The first residue of the target chain is a methionine, and it lies in a loop at the edge of the site, where its greasy side chain is open to contact. The target is a GAF domain-containing protein from Desulfuromonadales, and the binder is a nanobody whose three loops, CDR1 to CDR3, do most of the touching. Structures and outcomes alike are computed: whether a change helps or hurts binding is a prediction that no measurement has confirmed. Residues are numbered sequentially along each chain shown, not by an antibody scheme.

Target sequence: MKISDFCSRLEDRLATRAAGEGRIELVVQAVHKAFNVRPDEVALFTLDGATSVLCFLWPLKLRSSGFVPLSSSDSLAARTARDNRPYLNNRFASAQHASIFESIRLSNNQIGKPEPIQKIISAPLSIKGDVKGVIQVCRKGSDPAKAGPNFSPEELDALAEIARSIARYL

Starting binder sequence: QVQLQESGGGLVQPGGSLRLSCAASGSTSGIILMGWYRQVPGKERELVATITIGGSTRFADSARGRFTISRGNAKNTVYLQMNNLKPEDTAVYYCWSLYDFFDNVQTWGQGTQVTVSS

In the starting model, CDR1 sets binder Ile31 and Met34 against target Met1, and binder Ile32 against target Phe6 and Lys33. CDR2 runs along target Ala34 and Phe35, near the end of a helix. CDR3 brings binder Asp100 to target Arg13 in a salt bridge, with binder Phe101 and Phe102 packed alongside. This design is the first baseline.

Step 1 is T52E, in CDR2. The T52E variant, modelled in complex with the target, is seemingly a much weaker binder, and the baseline stays. Binder Thr52 uses its side chain to hydrogen-bond to the backbone of target Ala34, and also packs against that residue. With glutamate the model settles on no reliable placement, so the new contacts are unknown. A likely reason is that a larger, charged side chain suits this small, mostly nonpolar contact poorly.

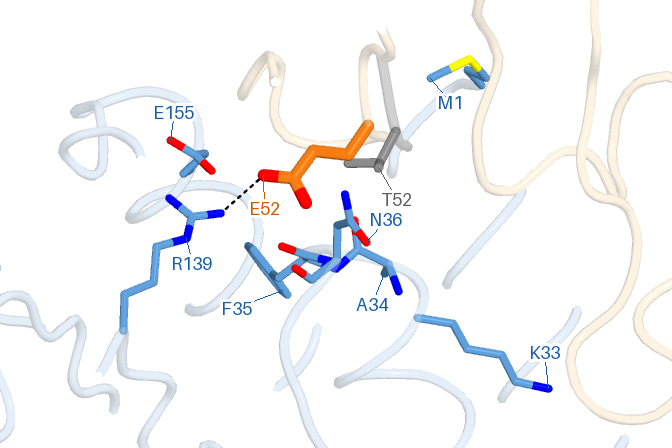
Close-up of T52E, with the old side chain in gray, the new one in orange, and target residues Met1, Lys33, Ala34, Phe35, Asn36, Arg139 and Glu155 in blue. These views use one predicted model apiece and draw its polar contacts as dashes; the discussion ignores those that don't recur across predictions.

Step 2 is I53V, also in CDR2. Where I53V is made, this binder's affinity is predicted to slip a long way, and the baseline is kept. Binder Ile53 touches five target residues at once: Met1, Lys2, Ile3, Phe6 and Ala34. Valine is just as greasy but one carbon shorter, and its pose cannot be modelled with confidence. The shorter side chain probably fills this pocket less well, though so large a predicted loss is more than the contacts alone explain.

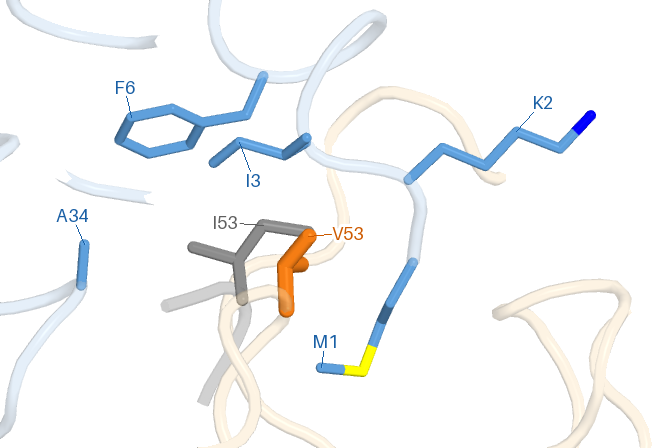
Close-up of I53V, the variant laid onto the earlier design's pose, with target residues Met1, Lys2, Ile3, Phe6 and Ala34.

Step 3 is Y99V, in CDR3. Entry for Y99V: relative to the baseline, predicted binding persists about unchanged, and the substitution is not carried forward. Binder Tyr99 makes only a marginal contact with target Arg9, and valine makes no lasting one. Elsewhere, binder Lys75 gains a salt bridge with target Glu154. The tyrosine probably had little to lose, since it was hardly engaged.

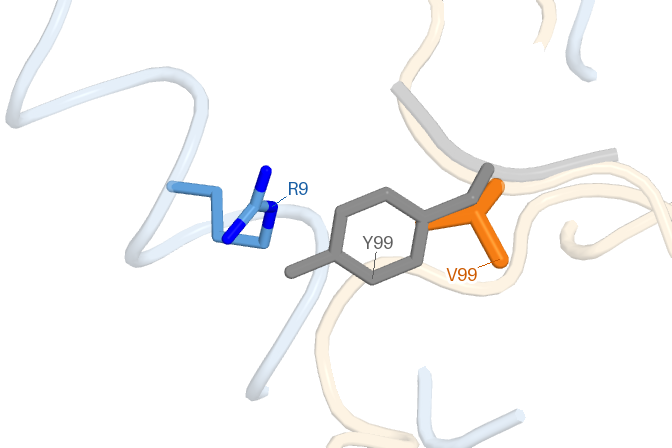
Close-up of Y99V, with target residue Arg9.

Step 4 is S56E, in CDR2. The S56E variant, modelled in complex with the target, is seemingly a much weaker binder, so the baseline stands. Binder Ser56 is small and busy: its side chain hydrogen-bonds to the backbone of target Phe35 and to target Arg139 and Glu155, and it packs on Phe35. The glutamate version has no trustworthy pose. Its negative charge would sit close to target Glu155, also negative, and repulsion between the two is a plausible cause.

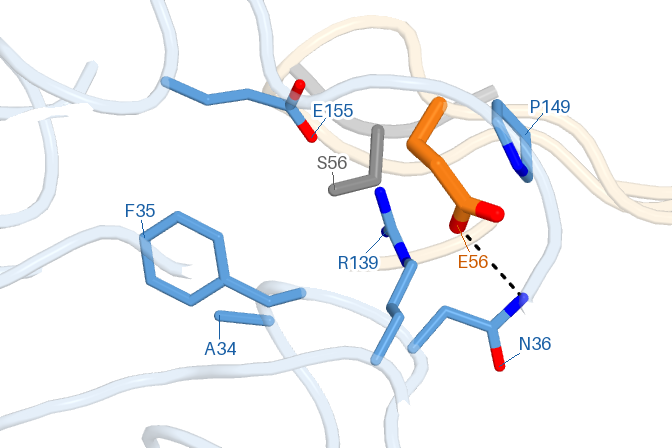
Close-up of S56E, with target residues Ala34, Phe35, Asn36, Arg139, Pro149 and Glu155.

Step 5 is F102P, in CDR3. Where F102P is made, this binder's affinity is predicted to slip far, and the baseline remains. Binder Phe102 packs on target Arg13, Leu26 and Gln29; proline keeps none of these contacts. The loss spreads, too: binder Arg71 no longer packs on target Met1, and binder Phe101 leaves target Phe6 and Ala30. The damage to these neighbors probably matters as much as the missing ring.

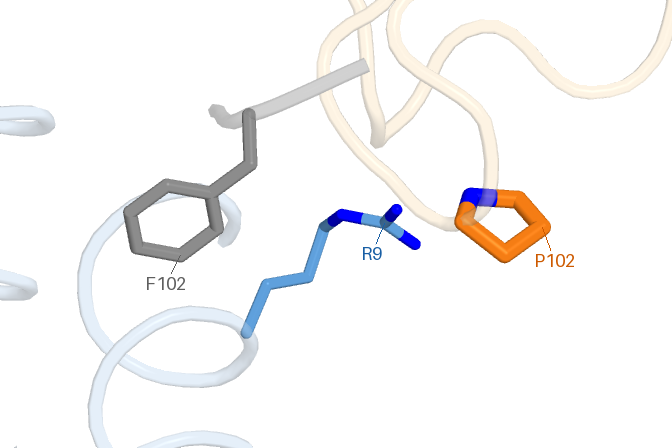
Close-up of F102P, the old binder laid onto the new pose, with target residue Arg9.

Step 6 is I32W, in CDR1. Entry for I32W: relative to the baseline, predicted binding deteriorates sharply, and the substitution is dropped. Binder Ile32 packs on target Phe6 and Lys33. Tryptophan is also able to pack on a ring and a lysine chain, yet no dependable pose emerges. Its sheer size is the likeliest obstacle.

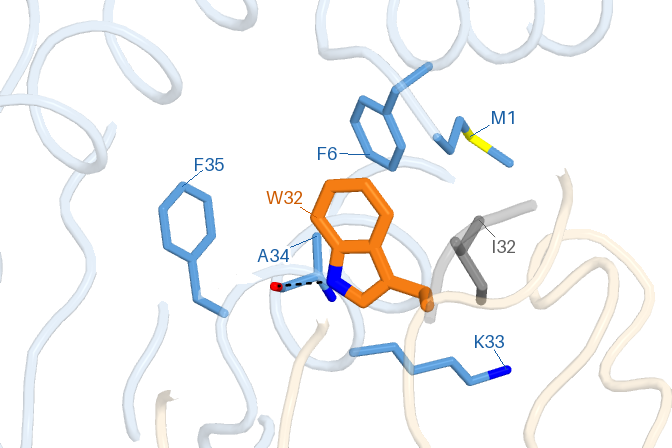
Close-up of I32W, with target residues Met1, Phe6, Lys33, Ala34 and Phe35.

Step 7 is I31R, the neighboring CDR1 position. The I31R variant, modelled in complex with the target, is seemingly a much weaker binder, and the baseline is unchanged. Binder Ile31 rests on target Met1, one nonpolar side chain against another. Arginine brings a positive charge to that greasy contact, which probably counts against it; its modelled placement is too uncertain to show what it touches instead.

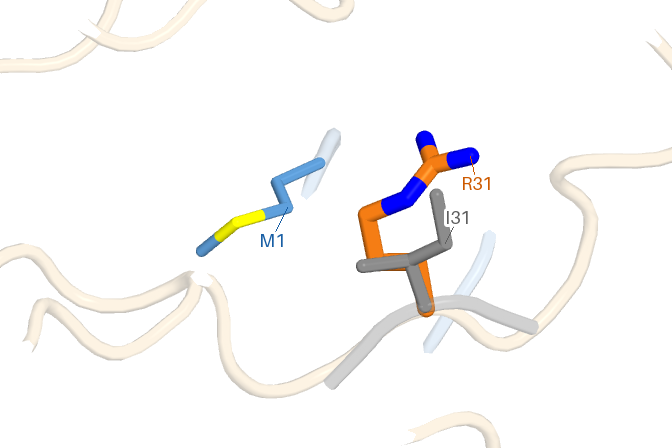
Close-up of I31R, the variant laid onto the earlier design's pose, with target residue Met1.

Step 8 is F102R, back in CDR3. Where F102R is made, this binder's affinity is predicted to be roughly preserved, and the baseline stays as it was. Arginine gives up the packing of binder Phe102 on target Arg13, Leu26 and Gln29 and finds no steady partner of its own. Meanwhile binder Lys75 forms a salt bridge with target Glu154, which may offset the loss. Position 102 can apparently lose its own contacts without a large predicted cost, provided its neighbors hold.

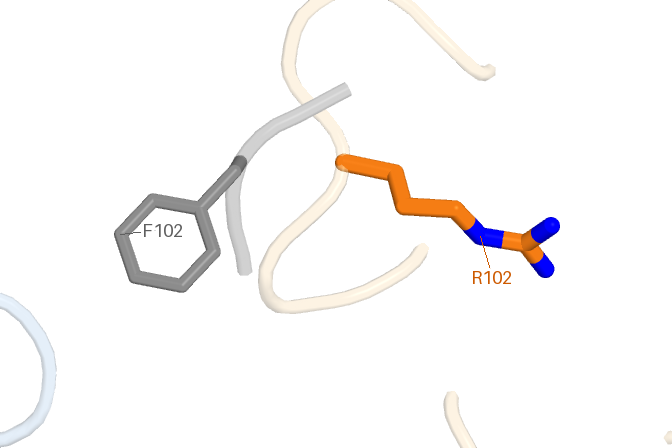
Close-up of F102R, the old binder laid onto the new pose, with no target residue close enough to be drawn.

Step 9 is N104Y, further along CDR3. Entry for N104Y: relative to the baseline, predicted binding deteriorates badly, and the substitution is not kept. Binder Asn104 has no steady contact with the target, so no lost contact explains the result. The tyrosine variant has no reliable pose either; its extra bulk may be hard to house here.

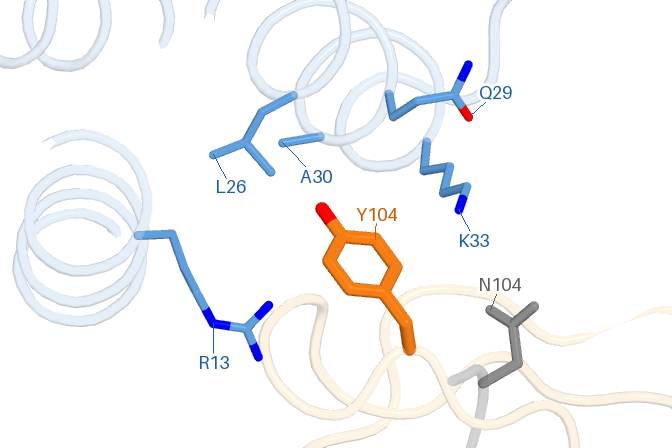
Close-up of N104Y, with target residues Arg13, Leu26, Gln29, Ala30 and Lys33.

Step 10 pairs two CDR3 substitutions, F102I + N104D. The F102I + N104D variant, modelled in complex with the target, is seemingly a stronger binder, and it becomes the new baseline. Binder Ile102 still packs on target Arg13 and Leu26, though no longer on Gln29. Binder Asp104, where asparagine had touched nothing steadily, forms a salt bridge with target Lys33. Opposite charges make that contact an appealing explanation, but the two changes arrive together and their shares cannot be separated here.

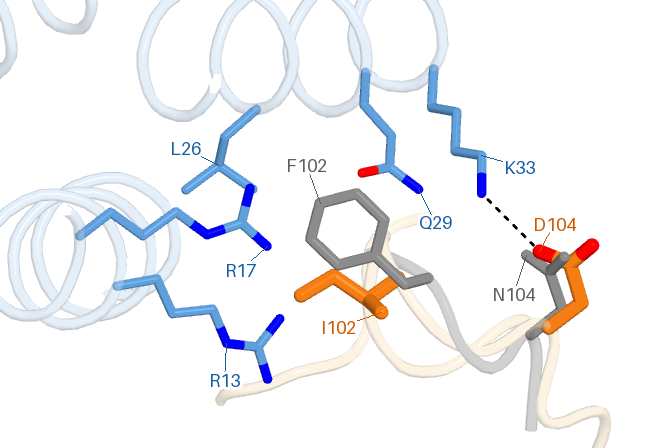
Close-up of F102I + N104D, with target residues Arg13, Arg17, Leu26, Gln29 and Lys33.

Step 11 pairs T52I in CDR2 with D104Y in CDR3. Where T52I + D104Y is made, this binder's affinity is predicted to slip far, and the baseline from step 10 stays. Isoleucine cannot make the side-chain hydrogen bond that binder Thr52 gives to the backbone of target Ala34, and tyrosine cannot carry the charge that pairs binder Asp104 with target Lys33. Either loss could weigh, but neither new residue is placed with confidence, and the pair leaves the blame undivided.

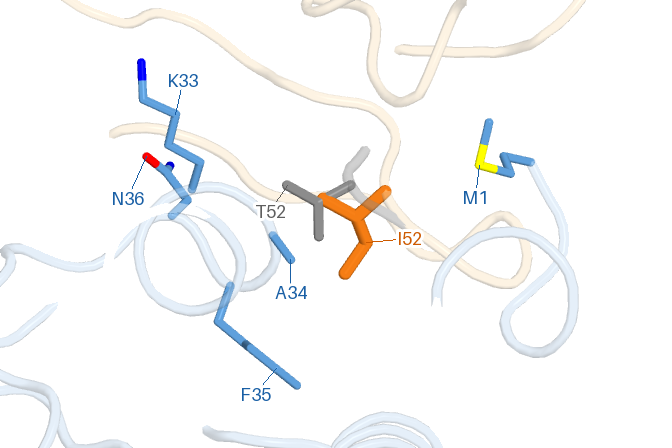
Close-up of T52I, with target residues Met1, Lys33, Ala34, Phe35 and Asn36.

Step 12 pairs Y99S + I102F, both in CDR3. Entry for Y99S + I102F: relative to the baseline, predicted binding persists about unchanged, and neither substitution is adopted. Binder Phe102 reaches more of the target than isoleucine does, packing on Arg13, Arg17, Leu26 and Gln29. Binder Ser99 touches nothing steadily, and binder Asp100 loses a salt bridge with target Arg9. The added packing and the lost charge pair may roughly cancel.

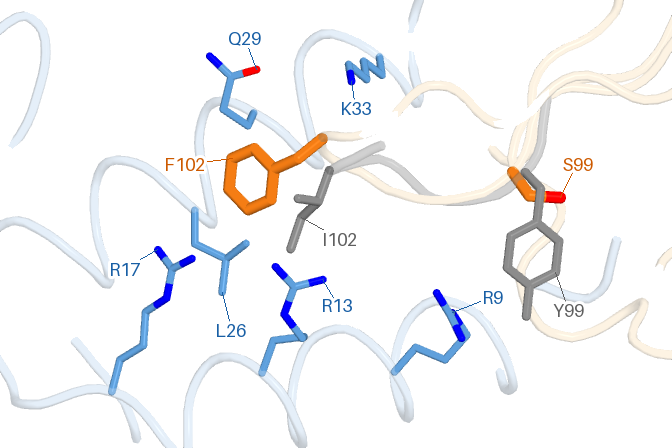
Close-up of Y99S + I102F, with target residues Arg9, Arg13, Arg17, Leu26, Gln29 and Lys33.

Step 13 is G54A, in CDR2. The G54A variant, modelled in complex with the target, is seemingly a stronger binder, and it becomes the baseline. Binder Gly54 has no side chain and meets target Ala34 through a hydrogen bond between backbones. That bond is absent from the new model, but the alanine methyl packs on target Ala34 and Phe35. A small nonpolar group against a nonpolar surface is a reasonable explanation, and here the substitution stands alone, so the predicted gain belongs to it.

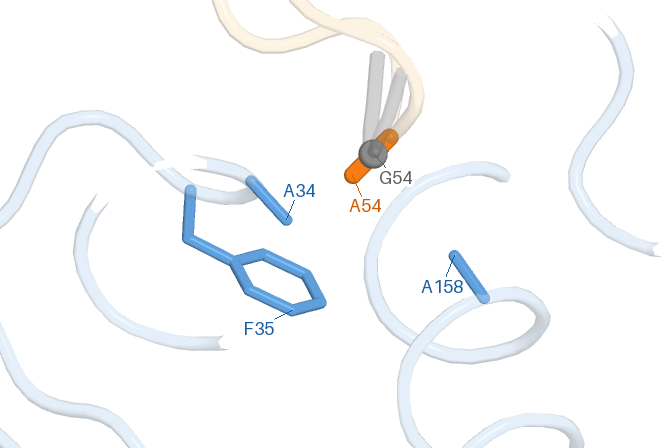
Close-up of G54A, with target residues Ala34, Phe35 and Ala158.

Step 14 is S56Y, in CDR2. Where S56Y is made, this binder's affinity is predicted to slip, and the baseline is retained. Tyrosine hydrogen-bonds to target Asn36 and packs on Asn36, Arg139 and Pro149, but the serine's contacts with target Phe35 and Glu155 are gone. Binder Phe101 gains packing on target Arg9, while binder Ile32 leaves Phe6, Ile102 leaves Arg13, and Lys75 loses its salt bridge with Glu154. The larger side chain probably cannot sit where serine does.

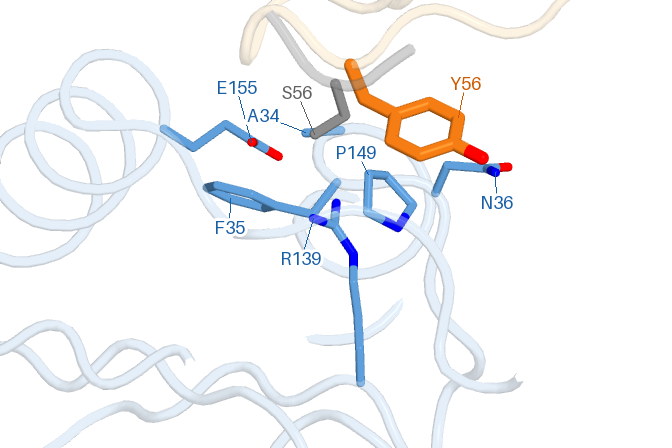
Close-up of S56Y, with target residues Ala34, Phe35, Asn36, Arg139, Pro149 and Glu155.

Step 15 is S56H, at the same position. Entry for S56H: relative to the baseline, predicted binding deteriorates, and serine stays. Histidine packs only on target Asn36, with none of the serine's hydrogen bonds. As in step 14, binder Phe101 picks up target Arg9 while binder Ile32 and Ile102 lose target Phe6 and Arg13. Size again looks like the likeliest problem.

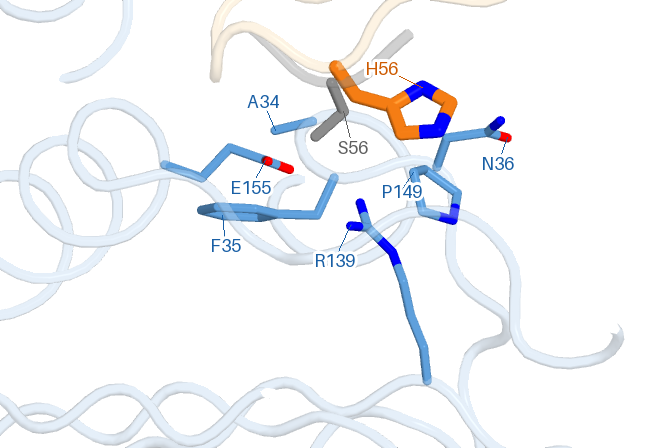
Close-up of S56H, with target residues Ala34, Phe35, Asn36, Arg139, Pro149 and Glu155.

Step 16 is D104N, in CDR3. The D104N variant, modelled in complex with the target, is seemingly no different as a binder, and the baseline keeps its aspartate. The salt bridge from binder Asp104 to target Lys33 gives way to a hydrogen bond from Asn104 to the same lysine. A polar partner without charge apparently serves about as well here, which cautions against crediting the gain of step 10 to the salt bridge alone.

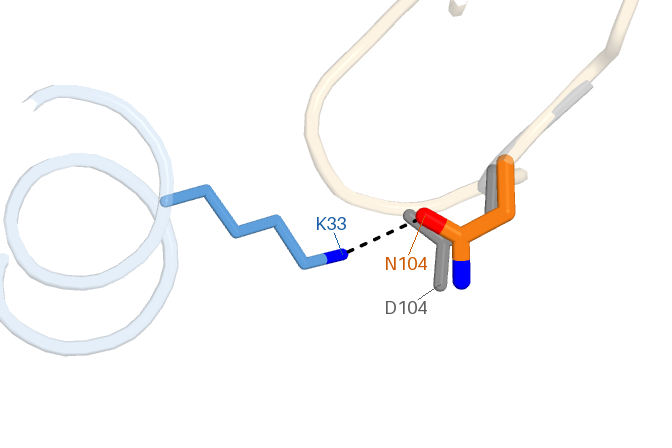
Close-up of D104N, with target residue Lys33.

Step 17 is I32Y, in CDR1. Where I32Y is made, this binder's affinity is predicted to climb, and the variant becomes the baseline. Binder Tyr32 packs on the same two target residues as isoleucine, Phe6 and Lys33. Binder Phe101 adds packing and a backbone hydrogen bond to target Gln29, while binder Asp100 loses its salt bridge with target Arg9. An aromatic ring probably suits Phe6 and Lys33, and tyrosine is smaller than the tryptophan of step 6, although that was tried on an earlier baseline.

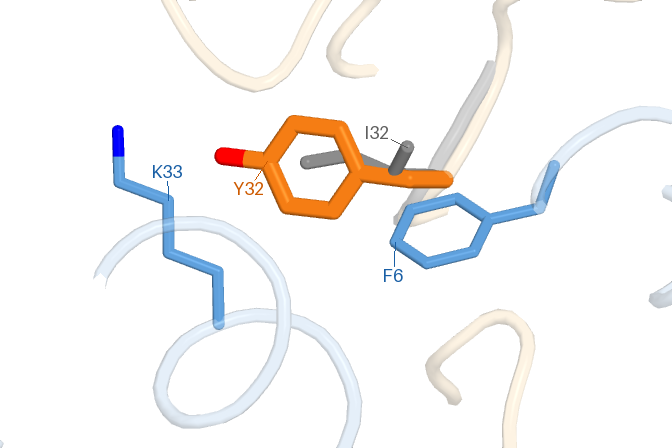
Close-up of I32Y, with target residues Phe6 and Lys33.

Step 18 pairs I31V in CDR1 with F101S in CDR3. Entry for I31V + F101S: relative to the baseline, predicted binding deteriorates, and the baseline holds. Binder Val31 still packs on target Met1. Binder Phe101, however, had packed on target Phe6, Arg13, Leu26, Gln29 and Ala30, and serine keeps only a faint contact with Lys33. Binder Ile102 also leaves Arg13 and Leu26. New contacts from binder Tyr99 and Asp100 to target Arg9, and from Asp100 to Lys33, do not make up for this. The contacts point to the lost aromatic ring, but the pairing leaves that unproven.

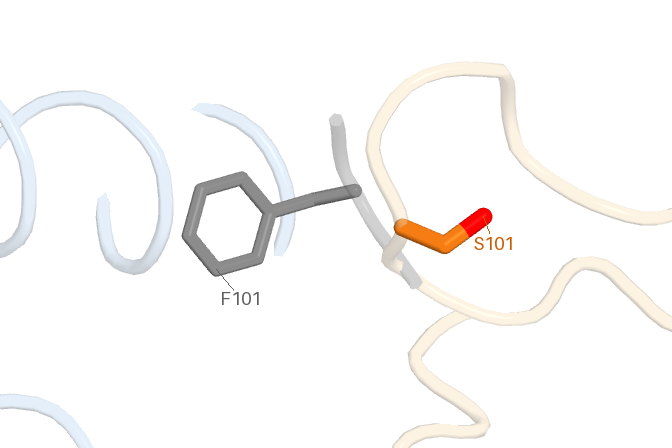
Close-up of F101S, the old binder laid onto the new pose, with no target residue close enough to be drawn.

The best design is therefore the baseline of step 17, which carries I32Y, G54A, F102I and N104D. It is predicted to bind far better than the starting design, and its interface is modelled with confidence.

Final binder sequence: QVQLQESGGGLVQPGGSLRLSCAASGSTSGIYLMGWYRQVPGKERELVATITIAGSTRFADSARGRFTISRGNAKNTVYLQMNNLKPEDTAVYYCWSLYDFIDDVQTWGQGTQVTVSS

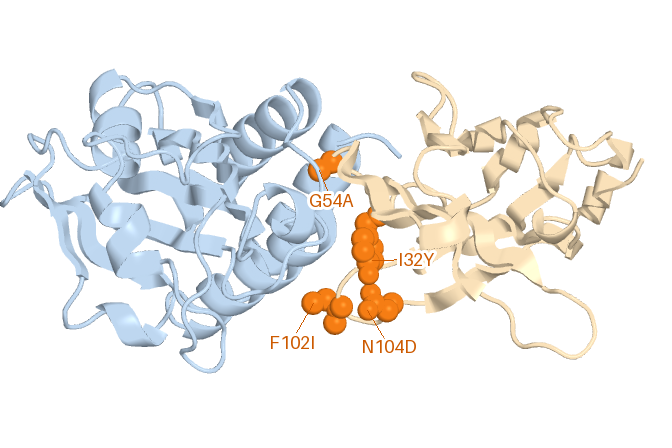
The whole final complex, with the target in pale blue, the binder in pale orange, and the side chains that differ from the start as orange spheres.

What this target wants, as far as the predictions go, is a close nonpolar fit with a few well-placed polar contacts. In CDR2 they favor threonine at 52, small and able to hydrogen-bond to target Ala34; isoleucine at 53, where even valine is predicted to cost a great deal; alanine at 54; and serine at 56, where glutamate, tyrosine and histidine all fare worse. In CDR1 they favor a nonpolar residue at 31 against target Met1, not a charged one, and tyrosine at 32 over isoleucine, with tryptophan a risk.

In CDR3, a large aromatic at 101 seems to anchor the site between target Phe6 and Gln29, though its one test came with a second change. Position 102 is more forgiving: isoleucine, phenylalanine and arginine all look workable in their settings, while proline is best avoided. At 104, aspartate or asparagine can meet target Lys33, and tyrosine is a poor prospect, alone or paired with T52I. Position 99 carries little of the predicted binding, so it is a freer place to vary.